# Designing a minibinder against TonB

A tryptophan marks one side of this site on TonB, a protein from Gammaproteobacteria. Nearby lie a strand and a proline-containing loop, both contacted by a 69-residue minibinder.

Target sequence: MNKSNLLVVSALFALSACSTVNQTVVTESLDLVGNKEAVEKYWVVERKVAPEYPLAAGKNGISGCVEFKLLIDGDGKPQNLTVIKSFPGSTFNKKAYEAMRKWQWTPAASNTQKQPVLTTIQLDFTTQKSVNHAEAYAACKI

Starting binder: MTEEEIKVIKKALKKYKKKILPPKDKKYDEWDQGVIKVSGGVFLQFYRDDKPYATFVPEEDLKKIAEEL

The two are predicted to dock like this:
Amino acid sequence: MNKSNLLVVSALFALSACSTVNQTVVTESLDLVGNKEAVEKYWVVERKVAPEYPLAAGKNGISGCVEFKLLIDGDGKPQNLTVIKSFPGSTFNKKAYEAMRKWQWTPAASNTQKQPVLTTIQLDFTTQKSVNHAEAYAACKI
Amino acid sequence: MTEEEIKVIKKALKKYKKKILPPKDKKYDEWDQGVIKVSGGVFLQFYRDDKPYATFVPEEDLKKIAEEL
């Protein structure tokens, strides 16, 4: 009469449950659009790259602005840069974008979790010989 | 910009133009004021022969210039 001992099966279930515990990573963004003062509690600009003033715009005395919405990610890098306001038209957008994508933030002292944040940044382009000052003021408050 | 801010920027442009442009050894084709305002200060940008020269001036340094007016 066989005593088939299936004790072999019990040894296969000694898998460690602790292998499944992962450290929680903060990947959700905090929406700080319209609350720019709160952004400074989370992120401090480490590197600012100057936009080029578009040459034709500067020579022709054209003033304006570009406002971006962006995510400052957990590495302090700008993500999802989106123009939400610009004037006149797209005149400043390309040069503003090419600079903004190179900006770098560092976590503020209170931001130990490196919380990603949504925010906005406006760049104001002015010249001393502005020929469109009134229009730029109306559109950009510059 | 307010008239006070414009006066401060004009003084800053004059001060920083000498700091960031090479000394002239001949006449160049220039124009001289791209100002790019951001939170925390301004970029000042000058062109010589269609080449940009830029510097950042923090708000605190603009305030020091304002105190001299």

The structures and effects described here all come from computation, not from experiment. Each mutant is made from the baseline, the best design so far, and compared with it. Substitutions are always in the binder.

## The paired strands and the proline loop

We begin with valine 35 to asparagine, in the binder's first strand, where the valine forms backbone hydrogen bonds with target Thr126. Computed binding goes down sharply, and no reliable complex emerges. Asparagine favors strands less than valine does, which may weaken the pairing.

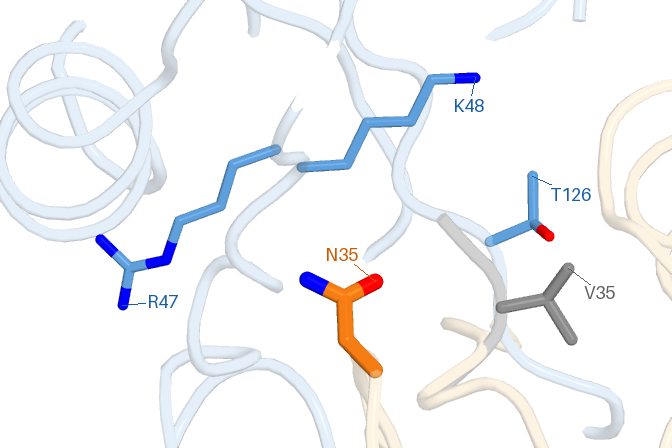
Valine 35 to asparagine, overlaid on the baseline pose near target Lys48 and Thr126, with the old side chain gray, the new one orange and target residues blue. Here and below, any dashes link polar atoms that lie close in one sampled model; the text counts only contacts that most of the models share.

The next mutant combines serine 39 to glutamine with phenylalanine 43 to tyrosine. The loop serine hydrogen-bonds to target Lys48, while the phenylalanine, in the second strand, lies against the target loop from Lys48 to Pro51. The pair is predicted to impair binding. The glutamine keeps its bond and adds one to target Glu40. The tyrosine bonds to the Lys48 backbone but packs only on Ala50, so lost packing may outweigh the polar gains.

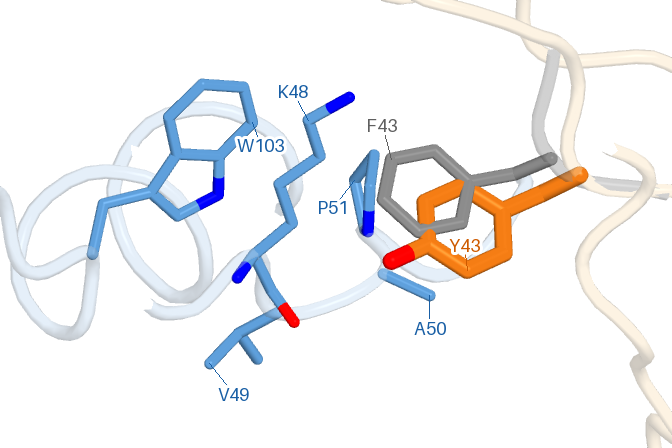
Phenylalanine 43 to tyrosine beside target Lys48 to Pro51 and Trp103.

Now take lysine 37 to valine with phenylalanine 43 to leucine. The lysine pairs backbone to backbone with target Asp124, and the phenylalanine covers the proline loop. Predicted binding falls steeply, leaving no dependable pose. Leucine may cover the loop poorly, though either substitution could be responsible.

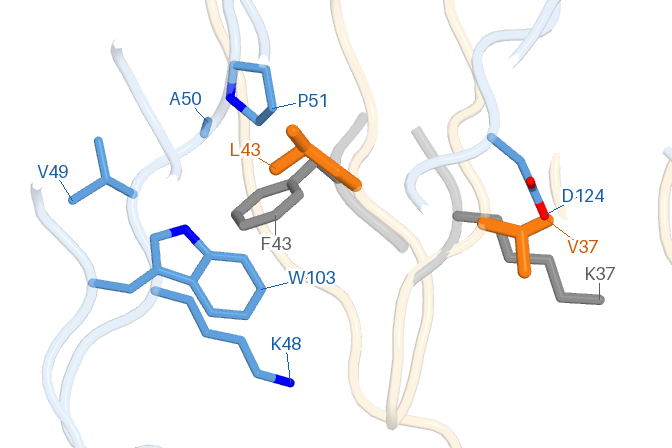
Lysine 37 to valine and phenylalanine 43 to leucine, overlaid on the baseline pose near target Pro51, Trp103 and Asp124.

Phenylalanine 43 to proline changes that loop-covering residue alone. It is predicted to impair binding severely, and the binder's placement becomes uncertain. Proline removes both the aromatic ring and a backbone NH, probably harming the packing and the strand together.

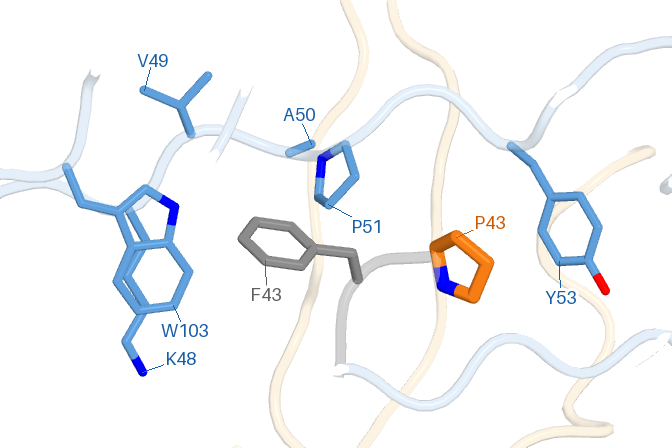
Phenylalanine 43 to proline, overlaid on the baseline pose near target Lys48 to Pro51.

## Around target Tyr53 and Gln128

One mutant carries glutamine 33 to methionine, glycine 34 to asparagine, isoleucine 36 to lysine and proline 52 to methionine. In the baseline, the glutamine rests on target Gln128 and the isoleucine on Pro51 and Phe125. The glycine only grazes Tyr53 and Thr126, and the proline grazes Glu52. Computed binding goes down, with no trustworthy pose. A charge in the isoleucine's nonpolar niche is a plausible but unisolated cause.

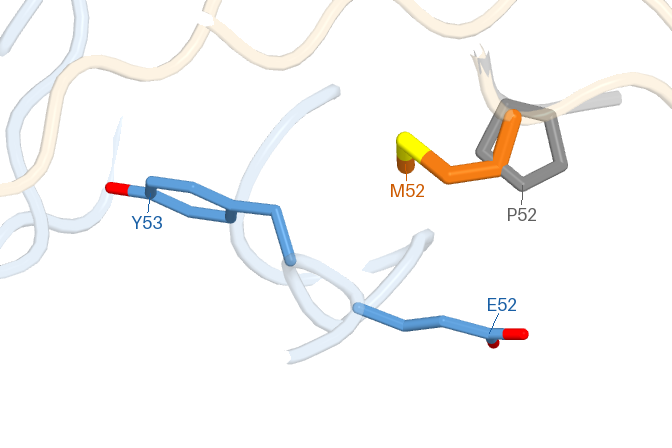
Proline 52 to methionine, overlaid on the baseline pose near target Glu52 and Tyr53.

Glycine 34 to phenylalanine puts a ring where the first strand scarcely reaches target Tyr53 and Thr126. This is predicted to improve binding, and the mutant becomes the baseline. The ring packs on target Tyr53, Gly58 and Thr127, while binder Trp31 leaves Tyr53 and Gly58 and binder Tyr47 leaves Leu55. Presumably the ring fills this space better from within the paired strand.

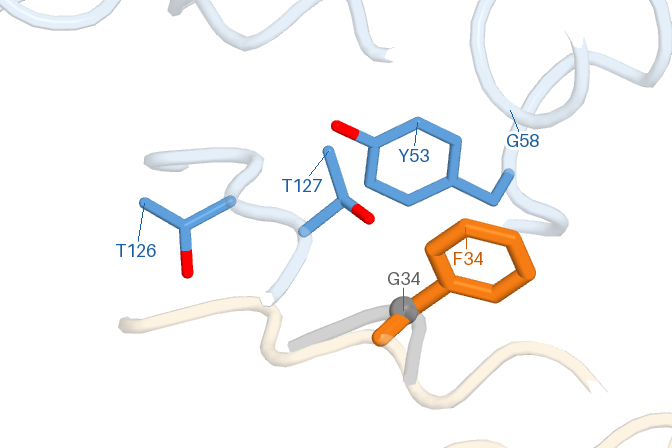
Glycine 34 to phenylalanine among target Tyr53, Gly58, Thr126 and Thr127.

Glutamate 3 to asparagine comes with tyrosine 47 to phenylalanine. The helical glutamate has no lasting target contact, and the second-strand tyrosine hydrogen-bonds to the backbone of target Tyr53. Computed binding goes up, so both are kept. The asparagine stays off the interface, the phenylalanine packs on target Glu52 and Tyr53, and binder Glu30 gains a salt bridge to target Lys129. These contacts may more than repay the lost hydrogen bond.

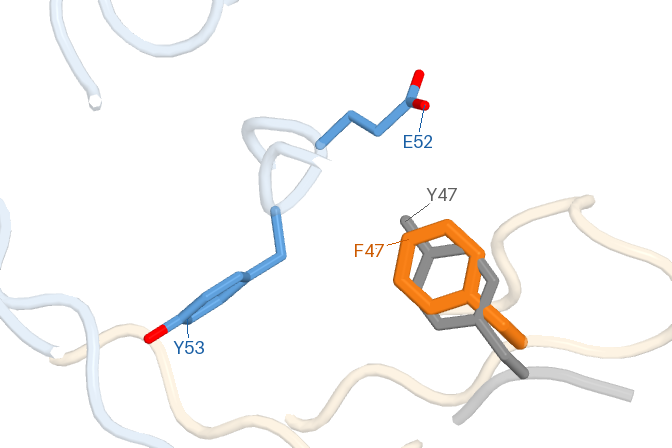
Tyrosine 47 to phenylalanine beside target Glu52 and Tyr53.

Aspartate 32 to glutamate lengthens a first-strand residue with no steady partner on the target. Predicted binding weakens. The glutamate finds no partner either, and although binder Ser39 regains its bond to target Lys48, binder Leu13 loses target Gln128 and Glu30 loses Lys129. The effect seems indirect.

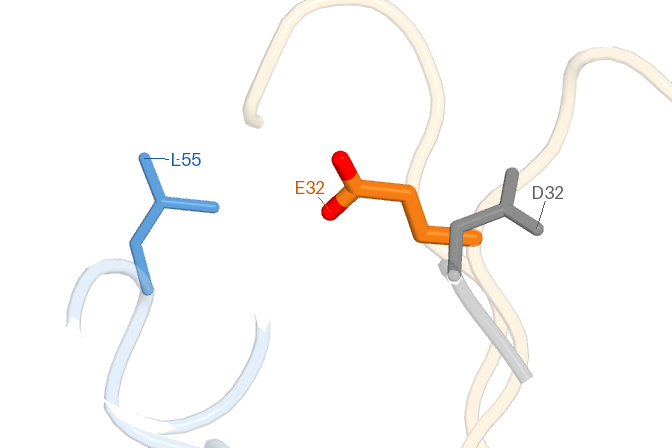
Aspartate 32 to glutamate near target Leu55.

Consider leucine 13 to alanine, glutamate 30 to aspartate, phenylalanine 34 to leucine and proline 52 to serine. The original residues touch, respectively, target Gln128, Lys129, the Tyr53 patch and Glu52. Together the substitutions are predicted to impair binding greatly. The new leucine keeps Tyr53 and Thr127 but misses Gly58, the other new residues lose contact, and binder Phe47 leaves Glu52 and Tyr53. Binder Asp32 picks up the Lys129 salt bridge, apparently too little to offset so much trimming.

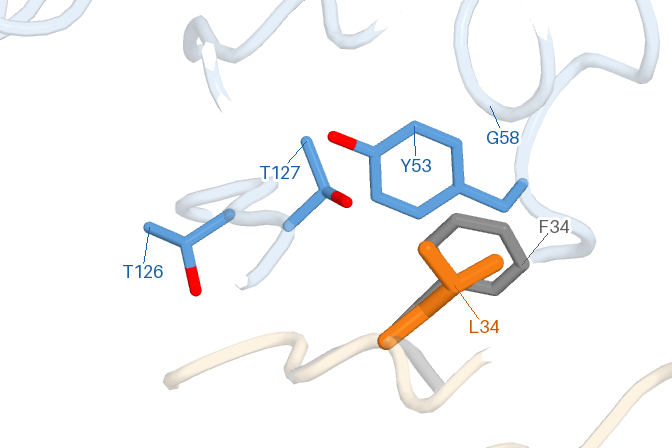
Phenylalanine 34 to leucine near target Tyr53, Gly58 and Thr127.

## From target Trp103 along the strand

Here the substitutions are lysine 10 to glutamate, valine 38 to tyrosine, serine 39 to asparagine and alanine 54 to valine. The first-strand valine packs on target Trp103 and Leu123, while the lysine, serine and alanine merely brush Gln128, Lys48 and Ala50, respectively. Computed binding rises, and all four enter the baseline. The tyrosine extends the packing to target Ile121, the other new contacts are faint, and binder Asp32 replaces Glu30 opposite target Lys129. The larger ring is a likely contributor, but it is not tested alone.

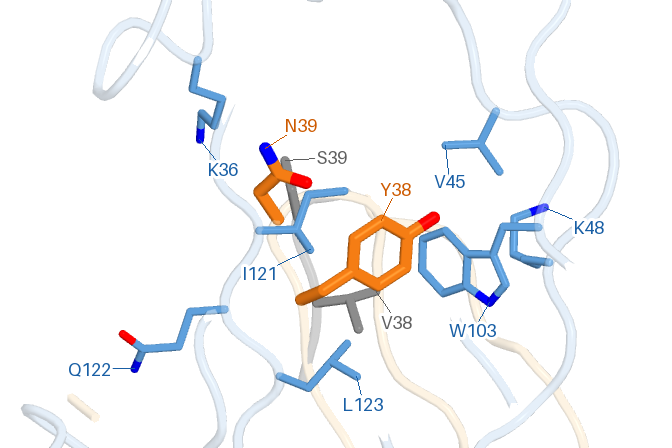
Valine 38 to tyrosine and serine 39 to asparagine near target Lys36, Trp103, Ile121 and Leu123.

Another mutant joins leucine 13 to glutamate, aspartate 32 to leucine, lysine 37 to alanine and glutamine 45 to arginine. These positions supply, in order, packing on target Gln128, the Lys129 salt bridge, pairing with Asp124 and a bond to the Tyr53 backbone. Computed binding drops a long way, and no convincing pose remains. Lost packing and altered charges could both contribute.

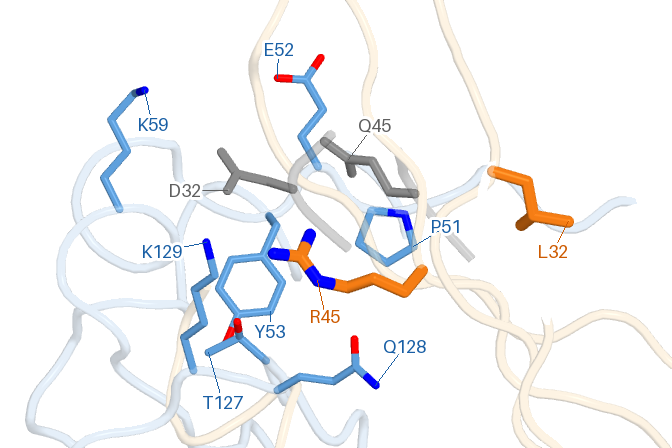
Aspartate 32 to leucine and glutamine 45 to arginine, overlaid on the baseline pose near target Tyr53 and Lys129.

Glutamine 33 to proline replaces a residue that now hydrogen-bonds to target Gln128. The prediction is weaker binding. Proline makes no steady contact, and binder Leu13 and Asp32 lose target Gln128 and Lys129. Its rigid ring probably unsettles this end of the strand.

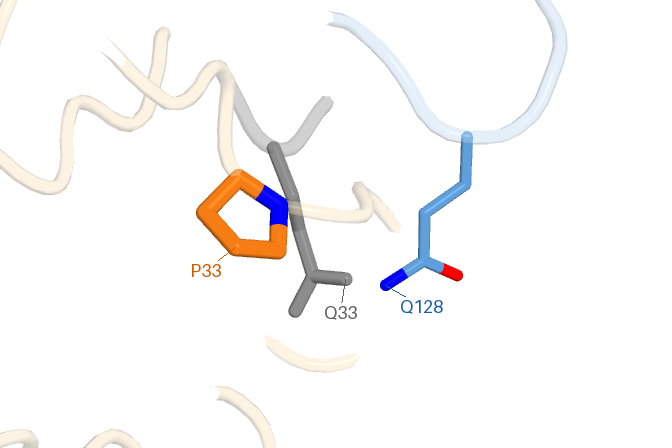
Glutamine 33 to proline beside target Gln128.

Lysine 37 to aspartate reverses the charge of the residue paired with target Asp124. It is predicted to impair binding heavily. The aspartate forms a salt bridge with target Lys48 instead, the binder shifts, and its Phe34 leaves target Tyr53 and Gly58. Repulsion from Asp124 and attraction to Lys48 may pull the strand out of place.

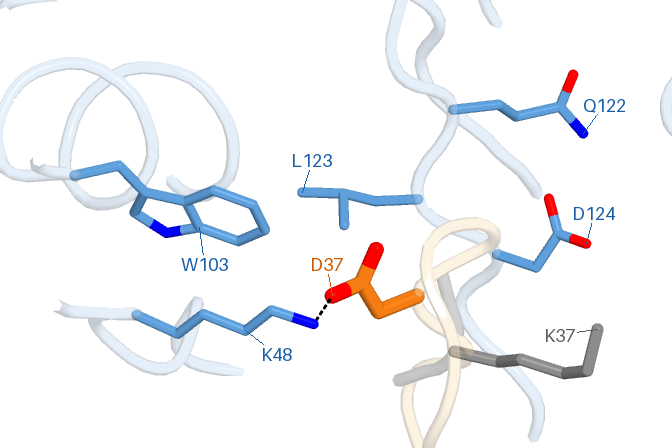
Lysine 37 to aspartate near target Lys48, Trp103 and Asp124.

Tyrosine 38 to arginine alters the residue lying on target Trp103, Ile121 and Leu123. Computed binding goes far down, and no pose is well supported. This nonpolar patch accepts valine or tyrosine but probably cannot accommodate the charge.

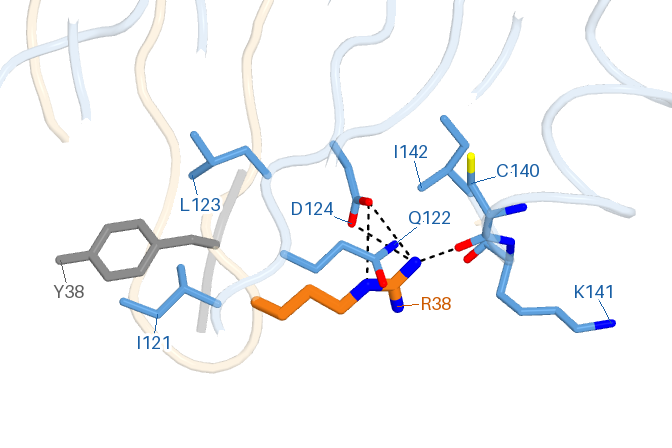
Tyrosine 38 to arginine, overlaid on the baseline pose near target Ile121, Leu123 and Ile142.

## The center of the shared sheet

Phenylalanine 34 to valine and lysine 37 to glutamate change the ring on target Tyr53 and the partner of Asp124. A large loss of binding is predicted. The glutamate bridges to target Lys48, and the valine takes over the Thr126 pairing from binder Val35. The strand appears to slip by one residue, again with an acid at position 37.

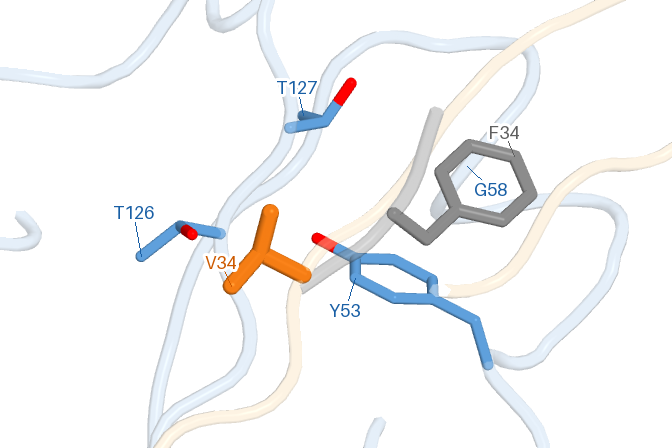
Phenylalanine 34 to valine near target Tyr53, Gly58 and Thr126.

Valine 35 to asparagine returns, alongside isoleucine 36 to valine. The original valine pairs with target Thr126, and the isoleucine touches Pro51, Tyr53 and Phe125. Computed binding declines. This time the asparagine holds the backbone pairing, while the shorter residue 36 loses Tyr53. Reduced packing and a weaker strand preference may both matter.

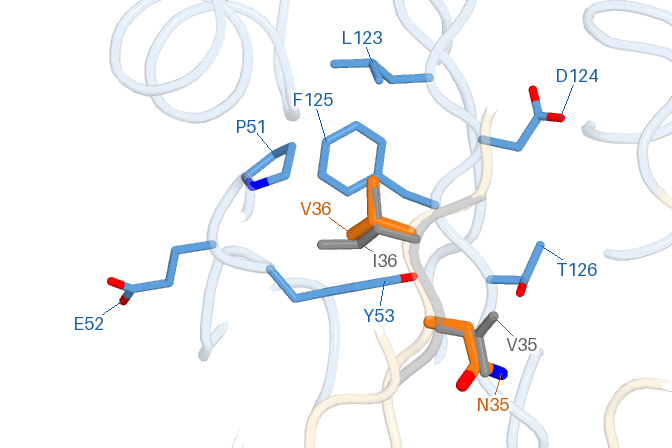
Valine 35 to asparagine and isoleucine 36 to valine near target Pro51, Tyr53, Phe125 and Thr126.

Glutamine 45 to isoleucine exchanges a second-strand residue that hydrogen-bonds to the backbone of target Tyr53. The substitution is predicted to improve binding and is kept. Isoleucine only skims target Pro51, though binder Val35 recovers a further bond to Thr126. Direct contacts explain little here, but the branched side chain may steady the binder's sheet.

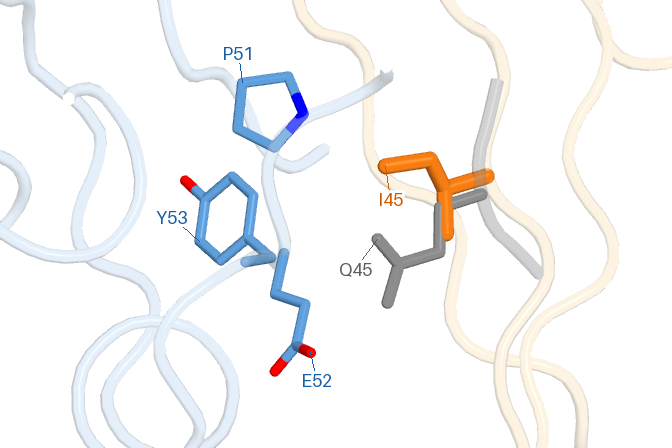
Glutamine 45 to isoleucine beside target Pro51, Glu52 and Tyr53.

## What the site asks of a binder

That mutant is the best design overall, with a confidently modelled interface and far better predicted binding than the start. It carries Asn3, Glu10, Phe34, Tyr38, Asn39, Ile45, Phe47 and Val54.

Final binder: MTNEEIKVIEKALKKYKKKILPPKDKKYDEWDQFVIKYNGGVFLIFFRDDKPYVTFVPEEDLKKIAEEL

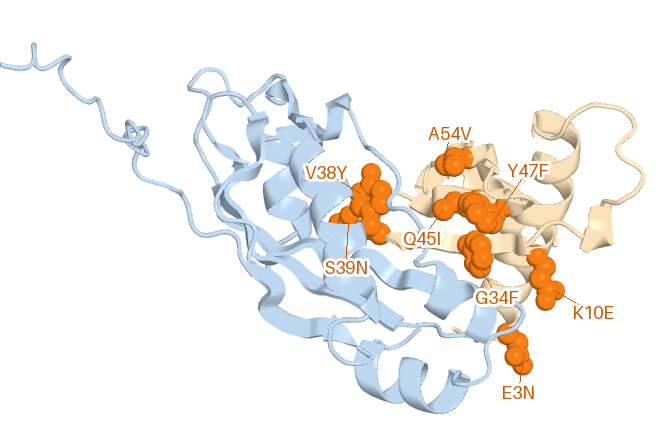
The final complex, with the target pale blue, the binder pale orange and side chains that differ from the start shown as orange spheres.

The predictions favor a binder strand that pairs with the target's own, with Val35 opposite target Thr126 and Lys37 opposite target Asp124. Around it they favor large, uncharged side chains: binder Phe34 on target Tyr53, Ile36 on Pro51 and Phe125, Tyr38 on Trp103, and Phe43 across Lys48 to Pro51. Binder Leu13 and Gln33 hold target Gln128, while nonpolar residues at binder positions 45 and 47 do well without the original hydrogen bonds.

The same predictions argue against proline in the contacting strands, asparagine at binder position 35, an acid at 37 and arginine at 38. Smaller side chains at 34, 36 and 43 also appear only in mutants with lower computed binding, though always alongside other changes.